Mutations at the interface between a nanobody and a VapC toxin

The site on this target, a VapC family toxin from a type II toxin-antitoxin system of Mycobacteriales, posed a problem of mixed chemistry. Its largely helical surface set aliphatic and aromatic side chains among aspartates, a glutamate and arginines. A binder had to cover the nonpolar parts while leaving the charged groups paired or in water.

Target sequence: MGSNGLLDTSVLFSLDEIDPDELPDSWSISAITLAEIQAGPAAAKDPVEVARRANQAHVISELVDCIPFDARAAHAYAVIYAAVIQSGRKPARRAFDLLIASCAMAEGLDLYTRNPADFRGLEELIRIVAI

Starting nanobody (VHH) sequence: QVQLQESGGGLVQAGSSLRLACAATGSTASIFLMGWYRQAPGKQRGMVAIISLNGRTKYADSVKGRFTISRDNAKNTVYLQMNSLKPEDTATYYCHALGIIISREGIEEYDYWGQGTQVTVSS

The two are predicted to dock like this:
């Protein structure tokens, strides 16, 4: 059976640096990561950068499967939130990362990241793969 | 740097089948599309079939229903199953890969091509 995973934003922006053997056989991003990318053109300071970021958002939207943040992810968020509190951490400082983790949990996907510390406390709920 | 190696071409009679394979090596994590193009003598190179990272496919009208593209992500290999071959399918078949580098400043796109494999269909 092939592996299946959710890549966070850090992995997506590092694909050219990652050994292909470290990636799952198939993968997606979350709607949270896509929203981050879609906001990029508005944050750009000059027209060339706006155009580049808009093309980036378009290409990613066309080529990469996106896991929605739906009601099942919202339910998973409650469980993840509780786990973070039980670990002694403040959920609000990592809300973006916790929403991504909620999508992974809801879909039963391993979560691939270059920043595993961002997901500390969730290891019993989601397999976190550091790459 | 991505290298593409095609295999599976040959000479067959009309109505036969062939399966082409294209193995990708090198910096393959950045490959988002792979596909097959073909070029007959005196013709322009044209798309035959393409497949995205997650299995979405597109076909030239002339091959729909006869050809199937598939991908084995674990092996970084794409296949073209060519059924009900016709003399008009005679061409050099080229593997193509689209590599994409994603950065905060945009996307850089790179086209990679194989050396080609000959498919000849006799009547």
């Amino acid at each position: 059976m092939g592996s299946n995973g959710l890549l966070d934003t850090s992995v997506l922006f590092s694909l050219d640096e990652i050994d292909p053997d470290e990636l799952p056989d198939s993968w997606s991003i979350s709607a949270i990561t896509l929203a981050e990318i879609q906001a990029g053109p508005a944050a750009a300071k000059d027209p060339v950068e706006v155009a580049r970021r808009a093309n980036q958002a378009h290409v990613i939207s066309e080529l990469v499967d996106c896991i929605p943040f739906d009601a099942r992810a919202a339910h998973a968020y409650a469980v993840i939130y509780a786990a973070v509190i039980q670990s002694g951490r403040k959920p609000a400082r990592r809300a973006f990362d916790l929403l991504i983790a909620s999508c992974a949990m809801a879909e039963g996907l391993d979560l691939y990241t270059r920043n595993p510390a961002d997901f500390r406390g969730l290891e019993e709920l989601i397999r976190i793969v550091a790459i | 740097q991505v290298q593409l190696q095609e295999s599976g071409g040959g000479l067959v009679q009309a109505g036969s089948s062939l399966r082409l394979a294209c193995a990708a090596t090198g910096s393959t994590a950045s490959i988002f599309l792979m596909g097959w193009y073909r070029q007959a003598p005196g013709k322009q190179r044209g798309m035959v079939a393409i497949i995205s990272l997650n299995g979405r496919t597109k076909y030239a009208d002339s091959v729909k229903g006869r050809f199937t593209i598939s991908r084995d992500n674990a092996k970084n290999t794409v296949y073209l199953q060519m059924n009900s071959l016709k003399p008009e399918d005679t061409a050099t078949y080229y593997c193509h890969a689209l590599g994409i580098i994603i950065s905060r400043e945009g996307i850089e796109e790179y086209d990679y091509w194989g050396q080609g494999t000959q498919v000849t269909v006799s009547s």

All structures and outcomes were computed from predictions of the interface, and none was measured. Residues were numbered sequentially along each chain, without an antibody numbering scheme. Each step mutated the best design so far, called the template, and was compared with it.

In the starting model, the binder's CDR1 placed Phe32 among target Leu15, Trp27, Leu63 and Val64. CDR2 met target Trp27 and Asp65, while CDR3 laid Ile102 against target Leu12, Phe13, Gln56 and Ile60.

Step 1. F32L in CDR1 left computed binding about the same. Leucine kept the phenylalanine's contacts with target Trp27 and Leu63 but lost Leu15 and Val64. Binder Leu98 and Glu109 newly reached target Leu63 and Val59, respectively, which may have compensated. The template kept Phe32.

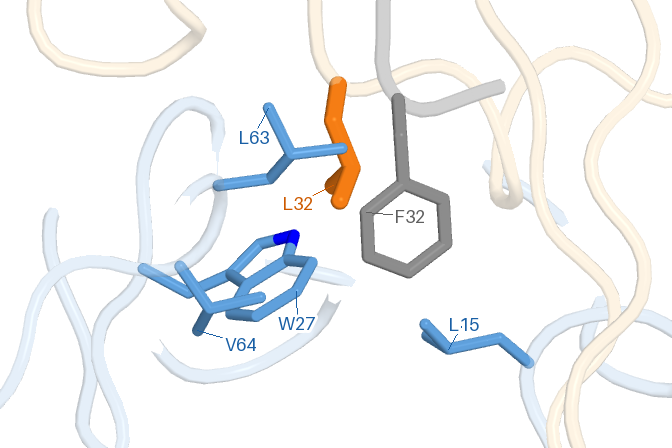
F32L beside target Leu15, Trp27, Leu63 and Val64, with the old side chain gray, the new one orange and target residues blue. Each close-up shows one of several predicted models, with close polar atoms joined by dashes; the text follows the consensus of the predictions, so the two can differ.

Step 2. With N54K in CDR2, computed binding went down. The asparagine had hydrogen-bonded to target Asp65 and the backbone of Trp27, whereas the variant could not be placed reliably. Although lysine could in principle pair with aspartate, its long side chain probably could not reproduce those close polar contacts.

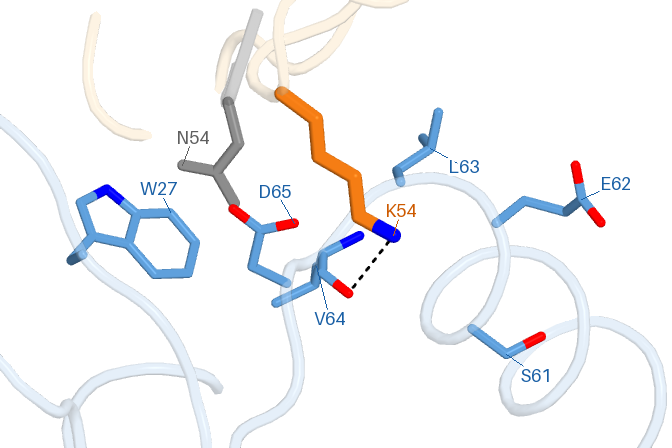
N54K with target Trp27 and the stretch from Ser61 to Asp65.

Step 3. F32S sent computed binding down. The ring had lain among target Leu15, Trp27, Leu63 and Val64, and with serine no dependable arrangement emerged. Since leucine had been tolerated, the position appeared to need nonpolar bulk, though not necessarily a ring.

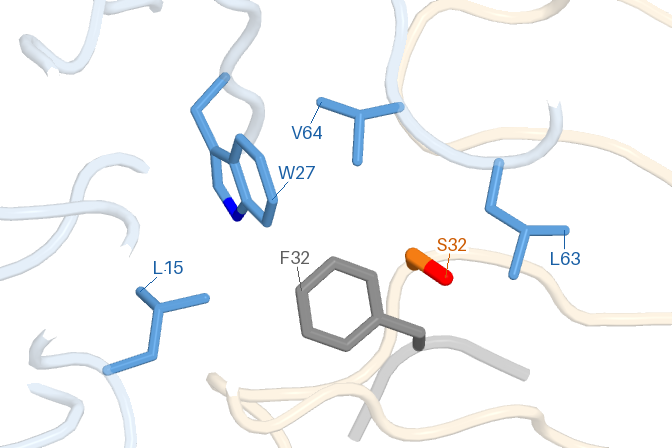
F32S with target Leu15, Trp27, Leu63 and Val64.

Step 4. S30M in CDR1 lowered computed binding. Serine had rested against target Asp16, and the modelled complex became uncertain with methionine. A long nonpolar side chain may have been a poor neighbor for that carboxylate.

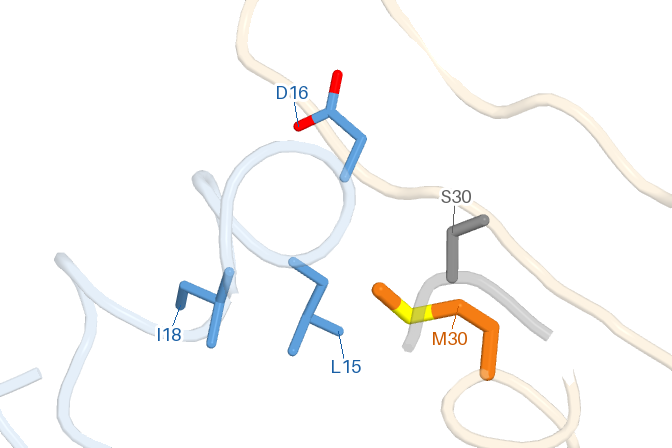
S30M near target Leu15, Asp16 and Ile18.

Step 5. When F32S and N54T were made together, computed binding went down. The pair replaced both the ring on the target's nonpolar patch and the amide bonded to target Trp27 and Asp65, leaving the binder's placement unresolved. F32S had been unfavorable alone, so the threonine's own effect remained unknown.

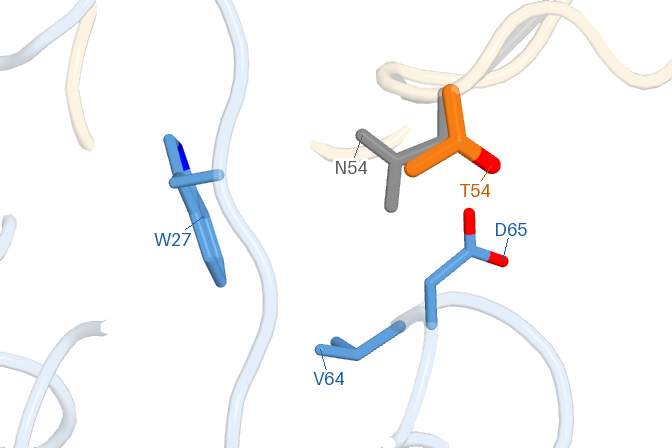
N54T, laid onto the earlier design's pose, with target Trp27, Val64 and Asp65.

Step 6. With R104E in CDR3, computed binding went up. Glutamate still lay against target Phe13, although a backbone hydrogen bond to target Arg53 disappeared. Binder Ala29 gained contact with target Leu15, and binder Ile102 lost target Gln56. These contacts did not clearly explain the gain, but reversing the charge may have eased repulsion from target Arg52 and Arg53. This variant became the template.

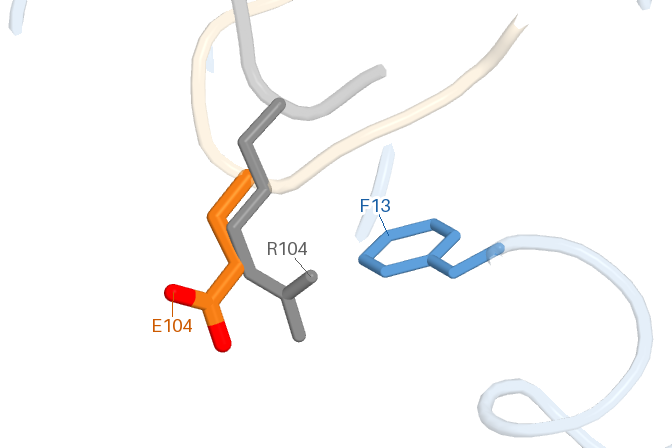
R104E beside target Phe13.

Step 7. S52A in CDR2 raised computed binding. Serine had only grazed target Leu63, whereas alanine packed against it, as did binder Leu33. The adjacent binder Leu53 gained a main-chain hydrogen bond with target Leu63 and contact with Val64. Removing the hydroxyl plausibly let the loop settle closer to this nonpolar surface. The mutation was carried forward.

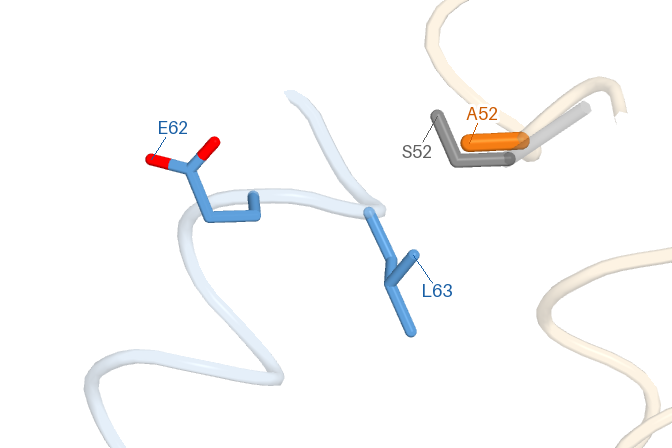
S52A with target Glu62 and Leu63.

Step 8. After A29V in CDR1, computed binding went down sharply. Alanine had fitted against target Leu15 and Pro20, but valine yielded no trustworthy model of the complex. The space there was probably too tight for a branched side chain.

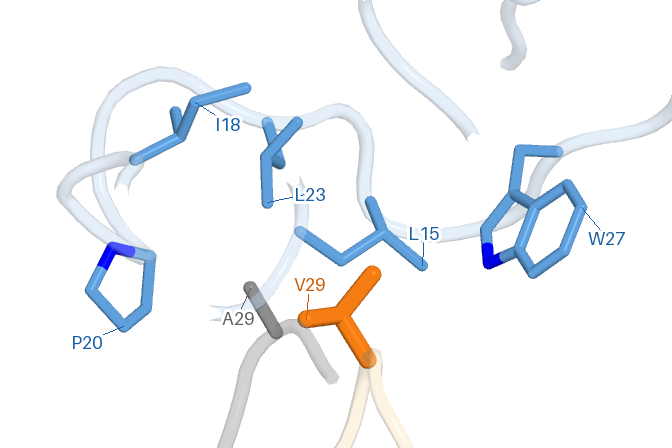
A29V among target Leu15, Ile18, Pro20, Leu23 and Trp27.

Step 9. L33I in CDR1 and E109R in CDR3 together drove computed binding far down. Binder Leu33 had contacted target Leu63, and binder Glu109 had just brushed target Val59. The variant's contacts could not be established. Altered branching or added positive charge could have been responsible, and the two were not separated.

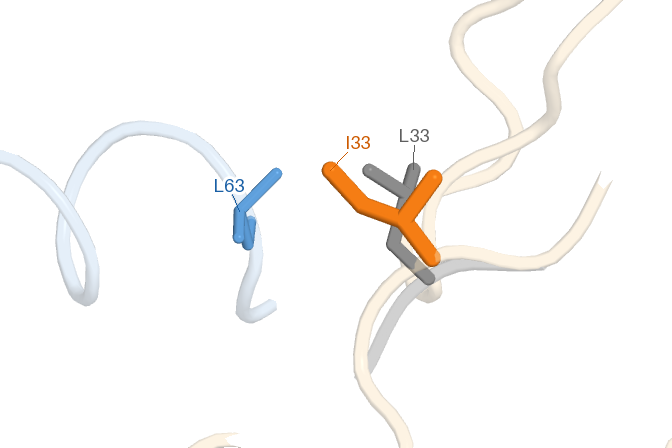
L33I beside target Leu63.

Step 10. With A29W in CDR1 and G106E in CDR3, computed binding fell steeply. Tryptophan left the alanine's site at target Leu15 and Pro20 to lie along Asp16 to Asp19. The glutamate found no stable partner, where glycine had skimmed target Arg52 and Arg53. The binder shifted, and its Ser30 gained hydrogen bonds to the backbone of target Leu15 and Ile18, but its Phe32, Leu33 and Leu53 lost interactions with target Leu63. Those losses probably outweighed the new bonds, although neither mutation was tested alone.

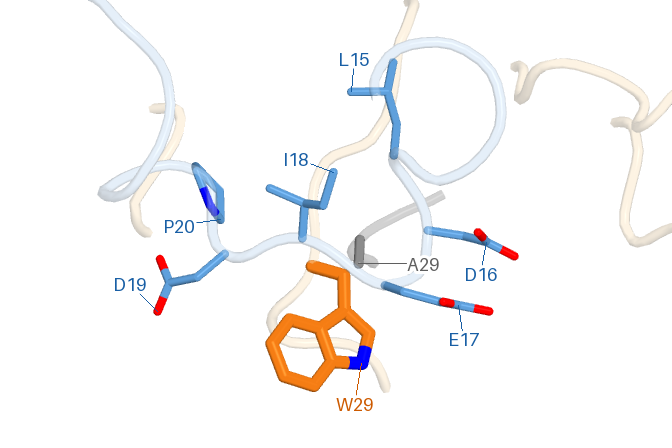
A29W, with the old binder laid onto the new pose, beside target Leu15 to Pro20.

Step 11. S30G brought computed binding down by a large margin. In this template the serine contacted target Leu15, and with glycine the binder's position was uncertain. Glycine may have both removed that contact and loosened CDR1. Together with the methionine result, this suggested a need for a small side chain.

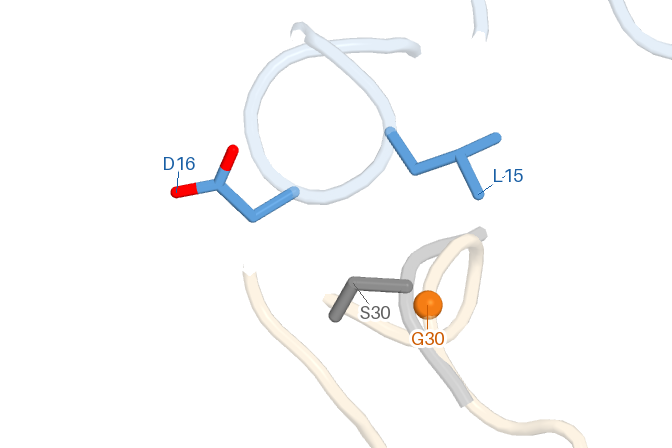
S30G near target Leu15 and Asp16.

Step 12. With R56A in CDR2, computed binding went far down. The arginine, initially paired with target Asp65, by now formed a salt bridge with target Glu62 and a hydrogen bond to its backbone. An alanine side chain could supply neither, which probably explained why no reliable complex was predicted.

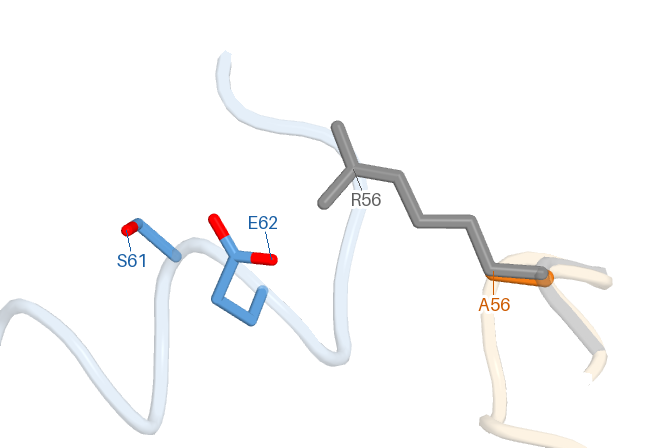
R56A, laid onto the earlier design's pose, with target Ser61 and Glu62.

Step 13. A29G in CDR1 combined with I100F in CDR3 moved computed binding up. Glycine only skirted target Leu15, Pro20 and Leu23, where alanine had packed against the first two. Phenylalanine, like isoleucine before it, contacted target Ile60, perhaps covering it more fully. Binder Ser27 and Ser30 gained contact with target Asp16, while binder Glu104 lost a backbone hydrogen bond to target Arg53 that had varied between models. This step alone could not apportion the gain, and both mutations entered the template.

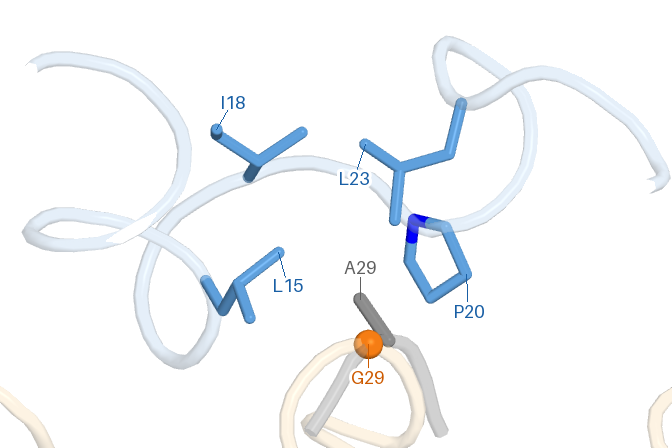
A29G with target Leu15, Ile18, Pro20 and Leu23.

Step 14. G106D in CDR3 left computed binding essentially level. Glycine had scarcely reached target Arg53, whereas aspartate packed against it and formed salt bridges with both Arg52 and Arg53. It also came close to target Glu49, and that repulsion, along with the lost contact between binder Ile102 and target Ile37, may have cancelled the benefit. The template kept Gly106.

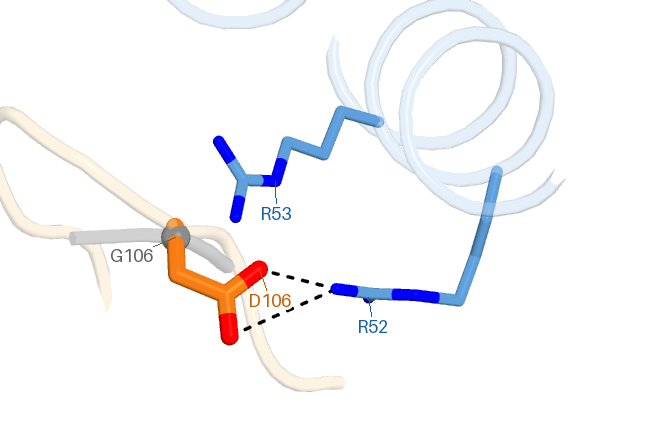
G106D beside target Arg52 and Arg53.

Step 15. Following L53V in CDR2, computed binding dropped sharply. Leucine had contacted target Trp27 and Val64 while its backbone bonded to that of Leu63. The variant could not be positioned with confidence, possibly because valine was too short to reach the same surface.

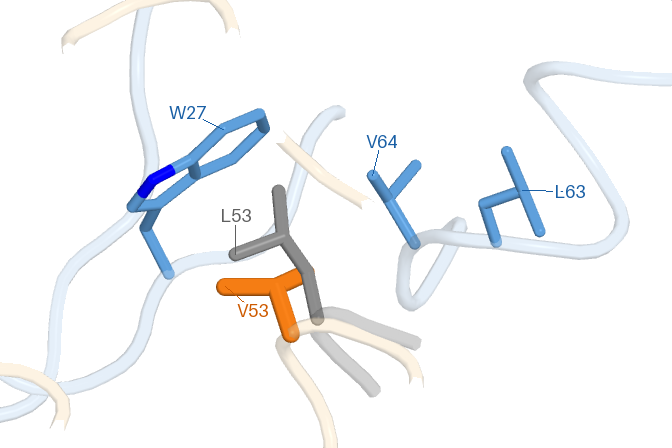
L53V, laid onto the earlier design's pose, with target Trp27, Leu63 and Val64.

Step 16. L53I in CDR2 with I107Q in CDR3 took computed binding far down. The first changed the side chain's shape against target Trp27 and Val64. The second put a polar amide where isoleucine had packed against target Gln56 and Ile60. No credible binding geometry emerged, and either mutation could have caused the loss.

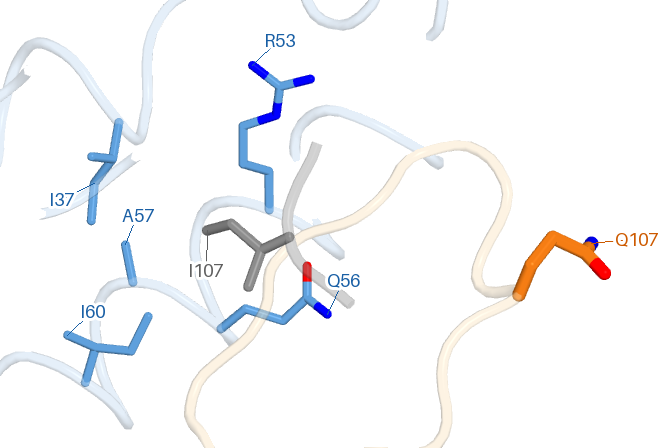
I107Q, laid onto the earlier design's pose, with target Ile37, Arg53, Gln56, Ala57 and Ile60.

Step 17. With I107W, computed binding went down steeply. Tryptophan retained contact with target Gln56 and Ile60 and added Ile37 and Ala57. However, the backbone hydrogen bond to target Arg52 disappeared, and binder Ile102 lost target Ile60. The large ring apparently made its extra contacts at the expense of the loop's existing fit.

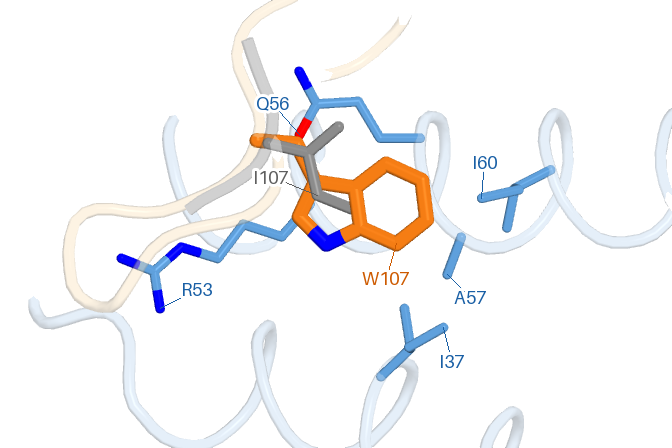
I107W among target Ile37, Arg53, Gln56, Ala57 and Ile60.

Step 18. The reversion G29A made little difference to computed binding. Alanine restored packing against target Leu15 and Pro20, while binder Ser30 lost target Asp16. Because the two residues performed alike with Phe100 present, I100F was the likely source of the gain in step 13. The template kept Gly29.

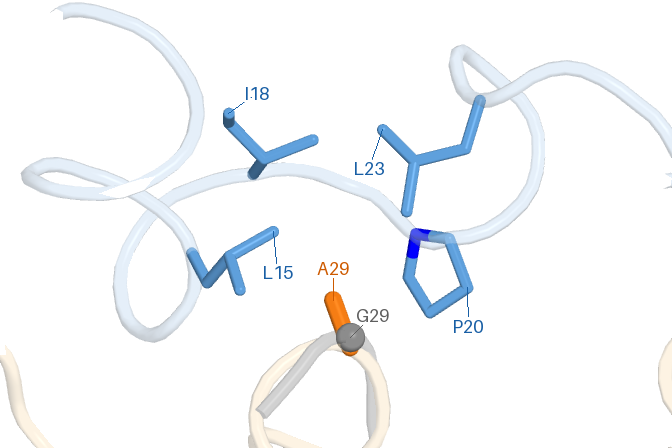
G29A with target Leu15, Ile18, Pro20 and Leu23.

The best design was the template from step 13, carrying A29G, S52A, I100F and R104E. Its computed binding was far above that of the starting nanobody, and its interface was predicted with confidence.

Final sequence: QVQLQESGGGLVQAGSSLRLACAATGSTGSIFLMGWYRQAPGKQRGMVAIIALNGRTKYADSVKGRFTISRDNAKNTVYLQMNSLKPEDTATYYCHALGFIISEEGIEEYDYWGQGTQVTVSS

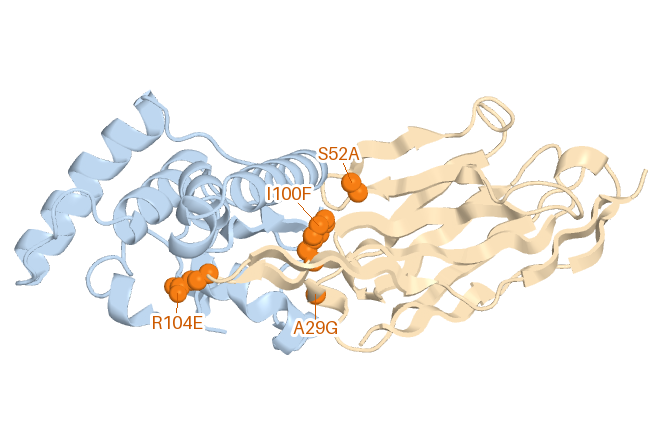
The final complex, with the target pale blue, the binder pale orange and side chains that differ from the start as orange spheres.

Overall, the predictions favored well-fitted nonpolar side chains on two parts of the target. Binder Phe32, Leu33, Ala52 and Leu53 covered the patch around target Trp27, Leu63 and Val64, with leucine also acceptable at position 32. Binder Phe100, Ile102 and Ile107 gathered around target Ile60. Among polar binder residues, the models favored Asn54 for hydrogen bonding, Arg56 opposite target Glu62, serine at position 30, and glutamate over arginine at 104. Position 29 did best as glycine or alanine.

The predictions disfavored larger side chains at binder position 29, methionine or glycine at 30, serine at 32, valine at 53, lysine at 54, alanine at 56 and tryptophan at 107. Extra contacts, even salt bridges, did not by themselves raise computed binding, and the favored designs preserved the fit around target Leu63 and Ile60.